Designing a nanobody against a putative single-stranded DNA binding protein

Our target is a putative single-stranded DNA binding protein from Corallinophycidae, with this sequence: MNICLLTARVIESPKRIFHNNQYLTEFTISFPHLKKKLCCTTVICSGKMSQEAFDLYYLGDYIILEGRLLIKKSPNQKFKLVIKIINLHPAHIFINKW

Our binder is a nanobody of 123 residues, and it starts as: QVQLVESGGGLVQAGGSLRLSCAASGATSSLKFMTWFRQAPGKEREFVAAVYRSSGYTTYLPSVKGRFTISRDNAKNTVYLQMSSLKPEDTAVYYCGGKEGNGFFDDSDFDYWGQGTQVTVSS

The predicted pose of the binder on its target:
Amino acid sequence: MNICLLTARVIESPKRIFHNNQYLTEFTISFPHLKKKLCCTTVICSGKMSQEAFDLYYLGDYIILEGRLLIKKSPNQKFKLVIKIINLHPAHIFINKW
Amino acid sequence: QVQLVESGGGLVQAGGSLRLSCAASGATSSLKFMTWFRQAPGKEREFVAAVYRSSGYTTYLPSVKGRFTISRDNAKNTVYLQMSSLKPEDTAVYYCGGKEGNGFFDDSDFDYWGQGTQVTVSS
Repeated sequence: MNICLLTARVIESPKRIFHNNQYLTEFTISFPHLKKKLCCTTVICSGKMSQEAFDLYYLGDYIILEGRLLIKKSPNQKFKLVIKIINLHPAHIFINKW
Repeated sequence: QVQLVESGGGLVQAGGSLRLSCAASGATSSLKFMTWFRQAPGKEREFVAAVYRSSGYTTYLPSVKGRFTISRDNAKNTVYLQMSSLKPEDTAVYYCGGKEGNGFFDDSDFDYWGQGTQVTVSS
């Protein structure tokens, strides 16, 4: 099973991209890593979630996401994390903001 | 290839201010983040601040939040760190880092580094 659950912050506004005859919504998130370090990665929404993500989420928002982890290897041998969103919710966490 | 050059370090009294600059040259369109790290003697290099070059989004080490401000001038390919209310604990070599992609904000995951600039805060 490849499923993750994260509390994250939107650090790049959602944008629509057109791919394979459908619109996707793409944005960048940050989330805490070990030792209070931050990680950032790309998330992608498709289907019905695509329009909701574009319409309802903004730069600076805290979110709760459920997604699948994708690891892509670029030609220069660097690994790239991407998260494909299954579910997306607003977060009401105001303590220890990043 | 990207080259990073820091400037603006020096000696300052506690409570004082300094502005650090990091000029980027070369293939700078590949940079997604520009950051400041610092390293005090006997300590690990630690993240201080980052700016996402496209959106201007910023993030800070909690202990400097409210005292330090990272900013960018995309036309000059330059990032600044305005440091105020400086404390002796801020004494360190400050490094500019450049990061091409998403990932971790730790020193092992950065693509380019400057030479560093010394900041010394006297009591």

Let's look at the site, numbering each chain sequentially rather than by an antibody scheme. The nanobody's CDR2 loop lies against R9, I11 and E12 of the target. Its CDR3 loop runs along another target strand, from K37 to T42, making backbone hydrogen bonds with L38 and C40. The binder's F33, from CDR1, touches both stretches.

Every structure and binding effect we discuss is computed, and none has been measured. Each round makes substitutions in the best design so far, the incumbent, and is judged against it.

Round 1 is F104P, in CDR3, where the phenylalanine rests against the target's H33 and C39. The variant ranks better and becomes the incumbent. Proline keeps only the C39 contact, while the binder's Y52 gains one with target I11. Since proline restricts the backbone, a likely explanation is that it holds the loop in a shape suited to pairing with the target strand.

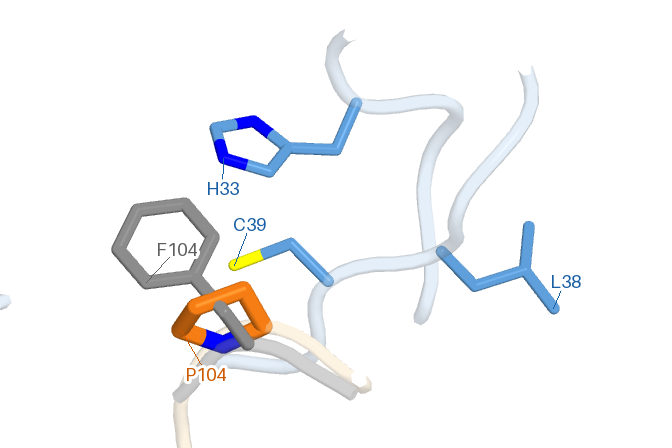
F104P is shown with the old side chain in gray, the new one in orange, and target H33, L38 and C39 in blue. In every panel, a dashed line is a polar contact in that particular model; the text counts only contacts that most of the models share.

Round 2 combines F33H, S54D and S55T. F33 lies on the target's I11 and C40. In CDR2, S54 grazes target E12, and S55 touches target L59 and hydrogen-bonds to the I11 backbone. Predicted affinity is far lower, and the binder cannot be placed reliably. Histidine may be too polar for its neighbors, or aspartate may repel E12, but we cannot separate the effects.

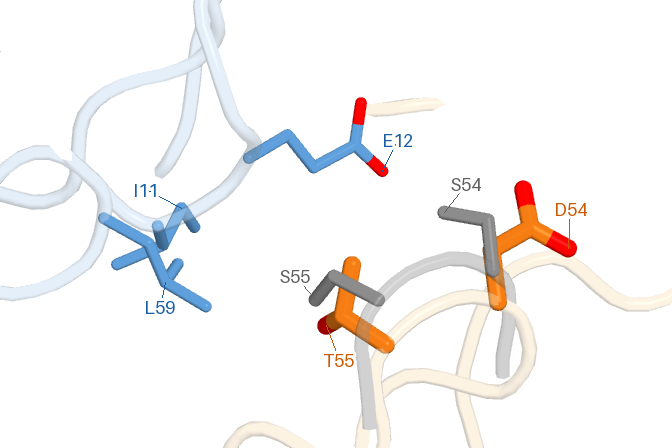
S55T and S54D are shown with target I11, E12 and L59.

Round 3 brings Y52R, Y57H and G103S. The two CDR2 tyrosines share target I11, with Y52 also on E12 and Y57 on R9, while G103 in CDR3 pairs its backbone with target C40. This design ranks far worse. No dependable complex emerges, so we can only suspect poorer cover for I11 or a disturbed backbone pairing.

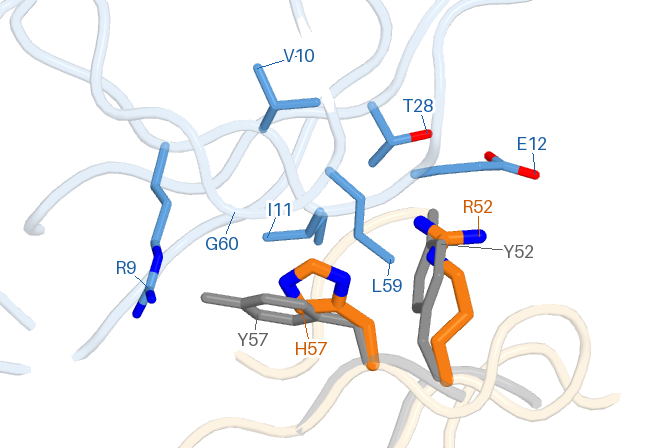
Y52R and Y57H are overlaid on the incumbent's pose, near target R9, I11 and E12.

In round 4 we have Y52H, G103W and P104V. The old residues meet the target at I11 and E12, at the C40 backbone, and at C39, respectively. The combination is expected to hurt badly, and its binding geometry is uncertain. Tryptophan may not fit where glycine sat, though either of the other substitutions could contribute.

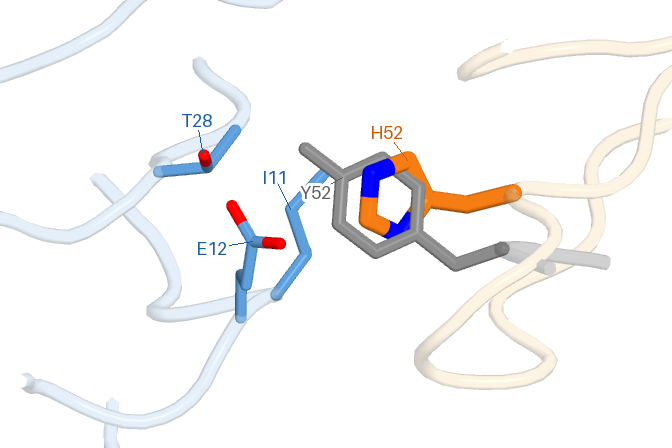
Y52H appears beside target I11, E12 and T28.

Round 5 stays within CDR2, with R53V, Y57L and T59M. R53 has no lasting contact, Y57 lies on the target's R9 and I11, and T59 touches its L38. Predicted affinity is far higher, and all three are carried forward. V53 still has no regular partner, but L57 adds target L59 to the tyrosine's contacts, and M59 spans target I11, L38 and W98. Nearby, the binder's F47 reaches target L38, and its T58 backbone and K65 hydrogen-bond to target R9 and Y62, respectively. Flexible nonpolar side chains seem to suit this largely hydrophobic surface, although the credit here belongs to the set.

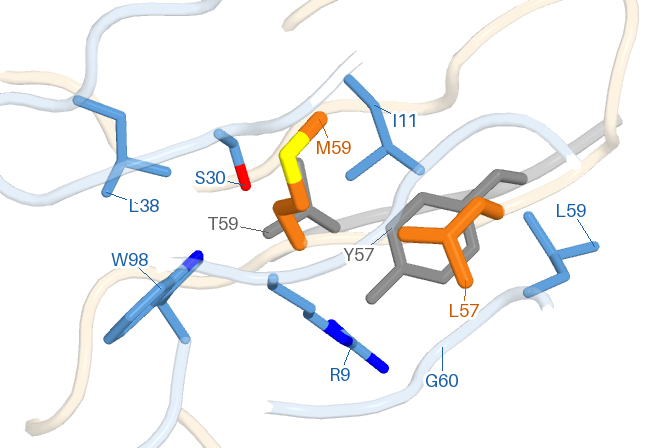
Y57L and T59M are shown among target R9, I11, L38, L59 and W98.

Round 6 makes F33M, G103L and D106S. F33 covers target I11 and C40, G103 bonds to the C40 backbone, and D106 in CDR3 forms a salt bridge with target K37. The result is far inferior by the score, with no trustworthy placement. Crowding at position 103, the missing ring and the missing charge are all plausible causes.

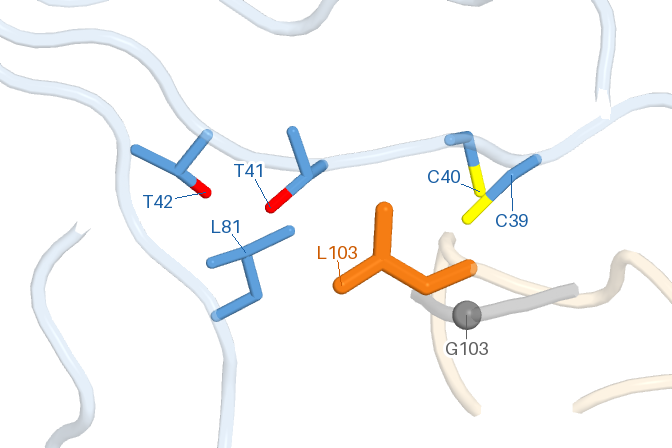
G103L is overlaid on the incumbent's pose, near target C39, C40, T41 and T42.

Round 7 is a single substitution, F105H. This CDR3 phenylalanine sits against target L38 and C40, and its backbone bonds to that of L38. The variant ranks far worse, and the prediction settles on no clear arrangement. Histidine could make the same backbone bond, so the likely trouble is a polar ring in a nonpolar spot.

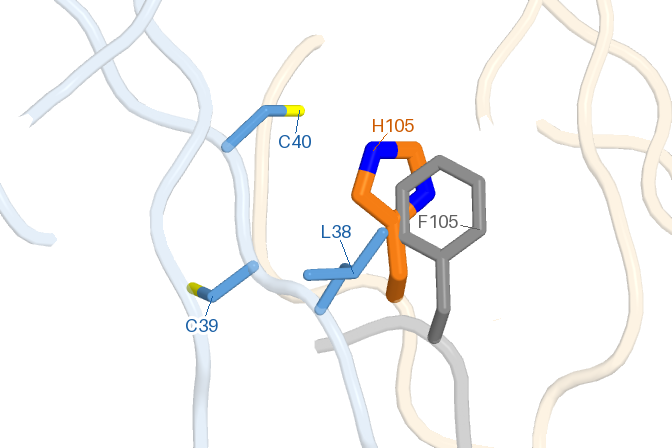
F105H appears with target L38, C39 and C40.

Round 8 joins Y52T, S55D and G103E. Y52 contacts target I11 and E12, S55 bonds to the I11 backbone and touches target L59, and G103 pairs with target C40. Predicted affinity is much lower. T52 only brushes I11, D55 keeps L59 without the hydrogen bond, and E103 trades the backbone pairing for a salt bridge with target K80. Apparently a new charge pair cannot repay those losses.

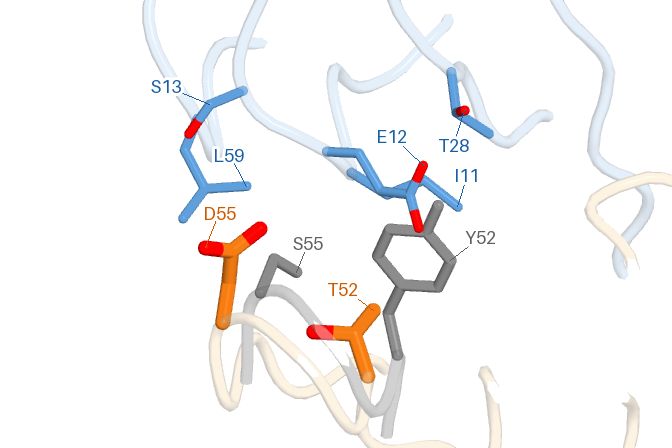
S55D and Y52T are shown near target I11, E12 and L59.

Round 9 is F33S alone, replacing the ring that lies across target I11 and C40. It is expected to hurt. Serine makes no consistent contact, and although the binder's S54 gains a hydrogen bond to target E12, its K65 loses the one to target Y62. We can infer that position 33 needs enough nonpolar bulk to reach both strands.

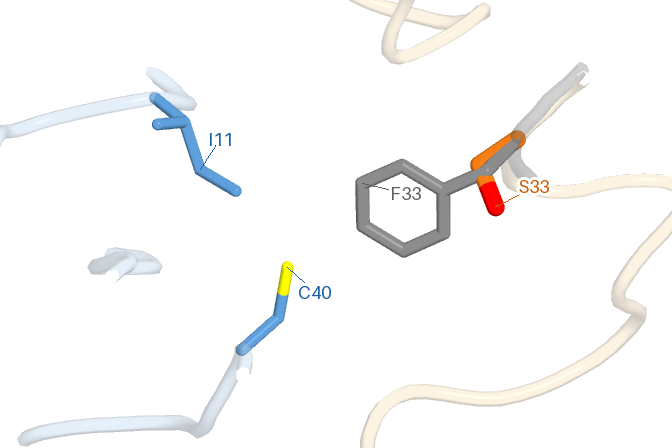
F33S is shown with target I11 and C40.

Round 10, Y52F, takes just the hydroxyl off the ring that touches target I11 and E12. The design is far inferior by the score. Phenylalanine keeps both contacts, while the binder's M59 leaves I11 and its K65 loses target Y62. The hydroxyl bonded to E12 in the starting design, so a polar role is plausible. That bond is absent from the incumbent, however, and the contacts do not explain so large a drop.

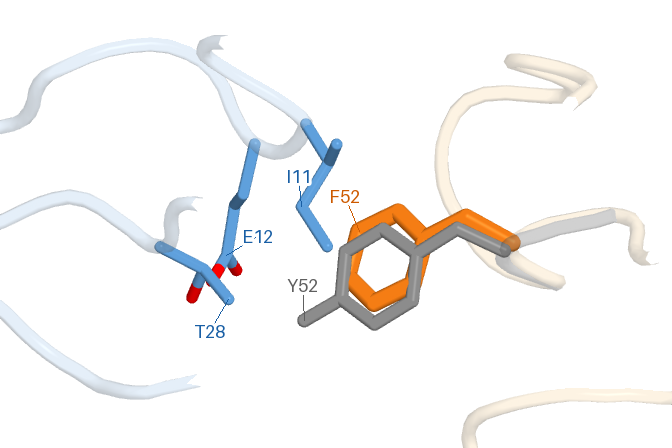
Y52F appears beside target I11, E12 and T28.

Round 11 combines Y52I, N102H and F105Q. Y52 lies on target I11 and E12, N102 in CDR3 touches target C40 and T41 and hydrogen-bonds to T42, and F105 holds target L38 and C40. The variant ranks far worse. The binder shifts: I52 keeps only I11, H102 has no stable partner, and Q105 moves to the target's F79, K80 and L81. Losing a hydrophobic anchor may help dislodge CDR3, which would agree with round 7.

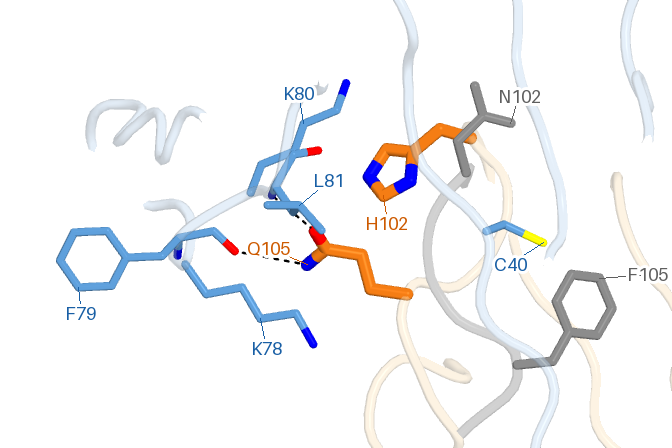
F105Q and N102H are shown with the old binder laid onto the new pose, near target C40 and K78 through L81.

Round 12 is M59T, returning to threonine where methionine spans target I11, L38 and W98. Predicted affinity is lower. Threonine reaches only L38, and the binder's F47 and K65 lose their contacts with target L38 and Y62. This isolates one part of round 5: methionine contributes in its own right, probably through its nonpolar reach.

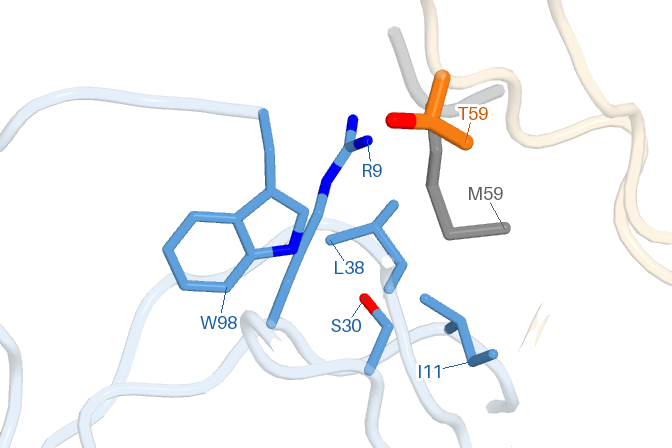
M59T is shown among target R9, I11, L38 and W98.

Round 13 pairs G101Y with P104F in CDR3. The glycine just skims target C40, and the proline rests on target C39. The pair is inferior by the score. Y101 finds no lasting contact, F104 regains target H33, and the binder's D106 loses its salt bridge to target K37. Giving up proline may loosen the loop, though the tyrosine could carry its own cost.

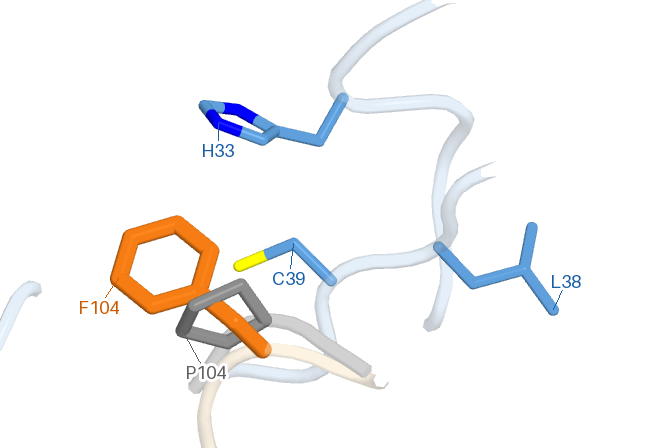
P104F appears with target H33, L38 and C39.

Round 14 pairs L57F with P104F. The leucine touches target R9, I11 and L59, and the proline touches target C39. This design ranks worse. The new rings add target G60 and H33, respectively, and polar contacts appear elsewhere, but the binder's T58, M59 and K65 lose their links to target R9, W98 and Y62. The bulkier residues may disturb how the binder sits.

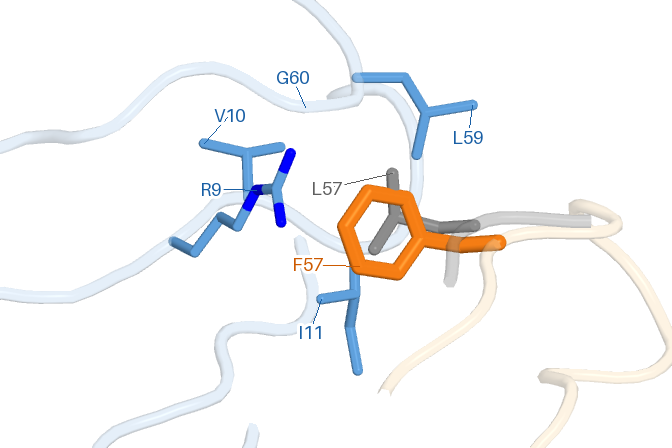
L57F is shown near target R9, I11, L59 and G60.

Round 15 makes N102L and F105L. N102 touches target C40 and T41 and hydrogen-bonds to T42, while F105 lies on target L38 and C40. The pair is expected to help, and this design becomes the incumbent. L102 gives up the T42 bond but adds target T28, and L105 preserves the phenylalanine's contacts, backbone bond included. The binder's Y52 and S54 now hydrogen-bond to target E12, and its D106 swaps the K37 salt bridge for a hydrogen bond to target H33. Nonpolar packing around C40 probably suits this strand, though we cannot tell which leucine brings the gain.

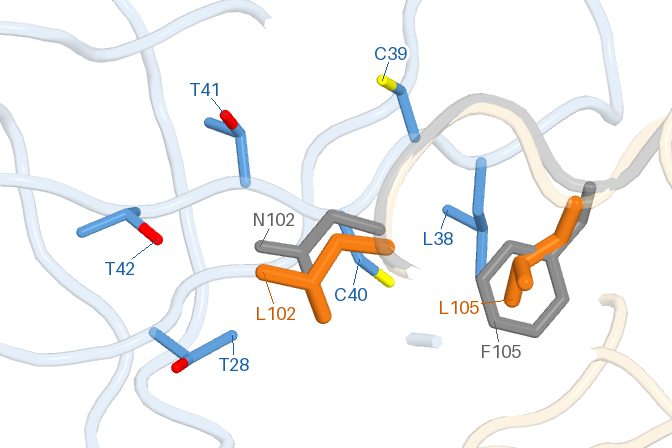
N102L and F105L are shown with target T28 and L38 through T42.

Round 16 is P104G, at a proline that now touches both H33 and C39 of the target. Predicted affinity is lower. Glycine makes only glancing contact with target L38 and C39, and the binder's D106 loses its bond to H33. Less packing and a more flexible backbone are both likely costs.

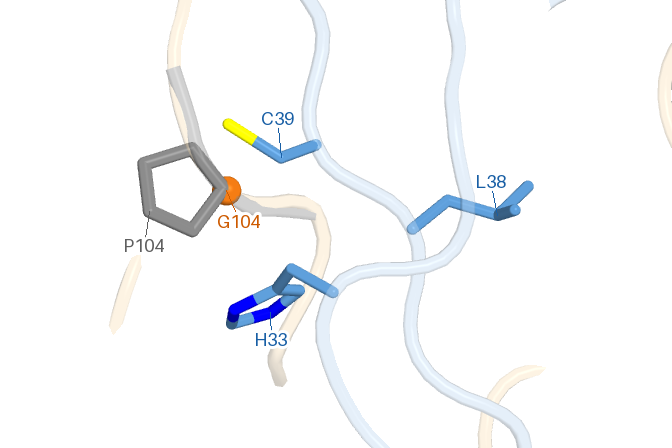
P104G appears beside target H33, L38 and C39.

Round 17 combines S55Y and P104L. The serine bonds to the target's I11 backbone and touches its L59, and the proline sits on target H33 and C39. The variant ranks far worse. Y55 lies against target E12 and L59 without the backbone bond, L104 keeps the proline's contacts, and the binder's S54 and D106 lose their hydrogen bonds. Bulk at position 55 and lost rigidity at 104 may both matter.

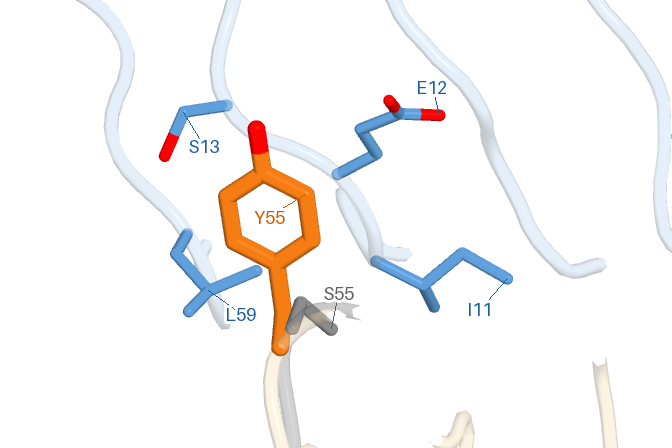
S55Y is shown near target I11, E12, S13 and L59.

The best design overall is therefore the one from round 15, carrying R53V, Y57L, T59M, N102L, F104P and F105L. It ranks far better than the start, and its interface is predicted with confidence. Here is its sequence: QVQLVESGGGLVQAGGSLRLSCAASGATSSLKFMTWFRQAPGKEREFVAAVYVSSGLTMYLPSVKGRFTISRDNAKNTVYLQMSSLKPEDTAVYYCGGKEGLGPLDDSDFDYWGQGTQVTVSS

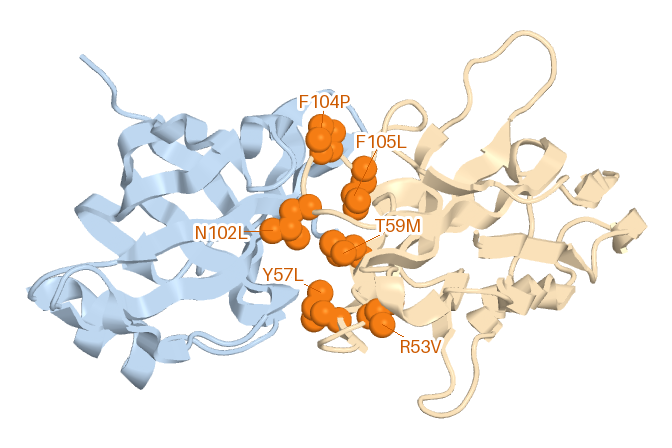
The whole final complex is shown with the target in pale blue, the binder in pale orange, and side chains that differ from the start as orange spheres.

So what does this target want? The predictions favor nonpolar cover over its I11, L38 and C40, with hydrogen bonds to the backbone of both strands. Single substitutions support the binder's phenylalanine at 33, tyrosine with its hydroxyl at 52, long methionine at 59, rigid proline at 104, and a hydrophobic residue at 105, where leucine serves as well as the original ring in making contacts. Leucines at 57 and 102 are favored too, though only as parts of combinations.

The predictions also favor keeping the binder's small S55 and G103, which bond to the target backbone. Every design replacing either ranks far worse, although none replaces it alone. They argue against polar residues at binder positions 33, 59 and 105, and against giving up backbone hydrogen bonds or the proline in exchange for a larger side chain or an extra salt bridge.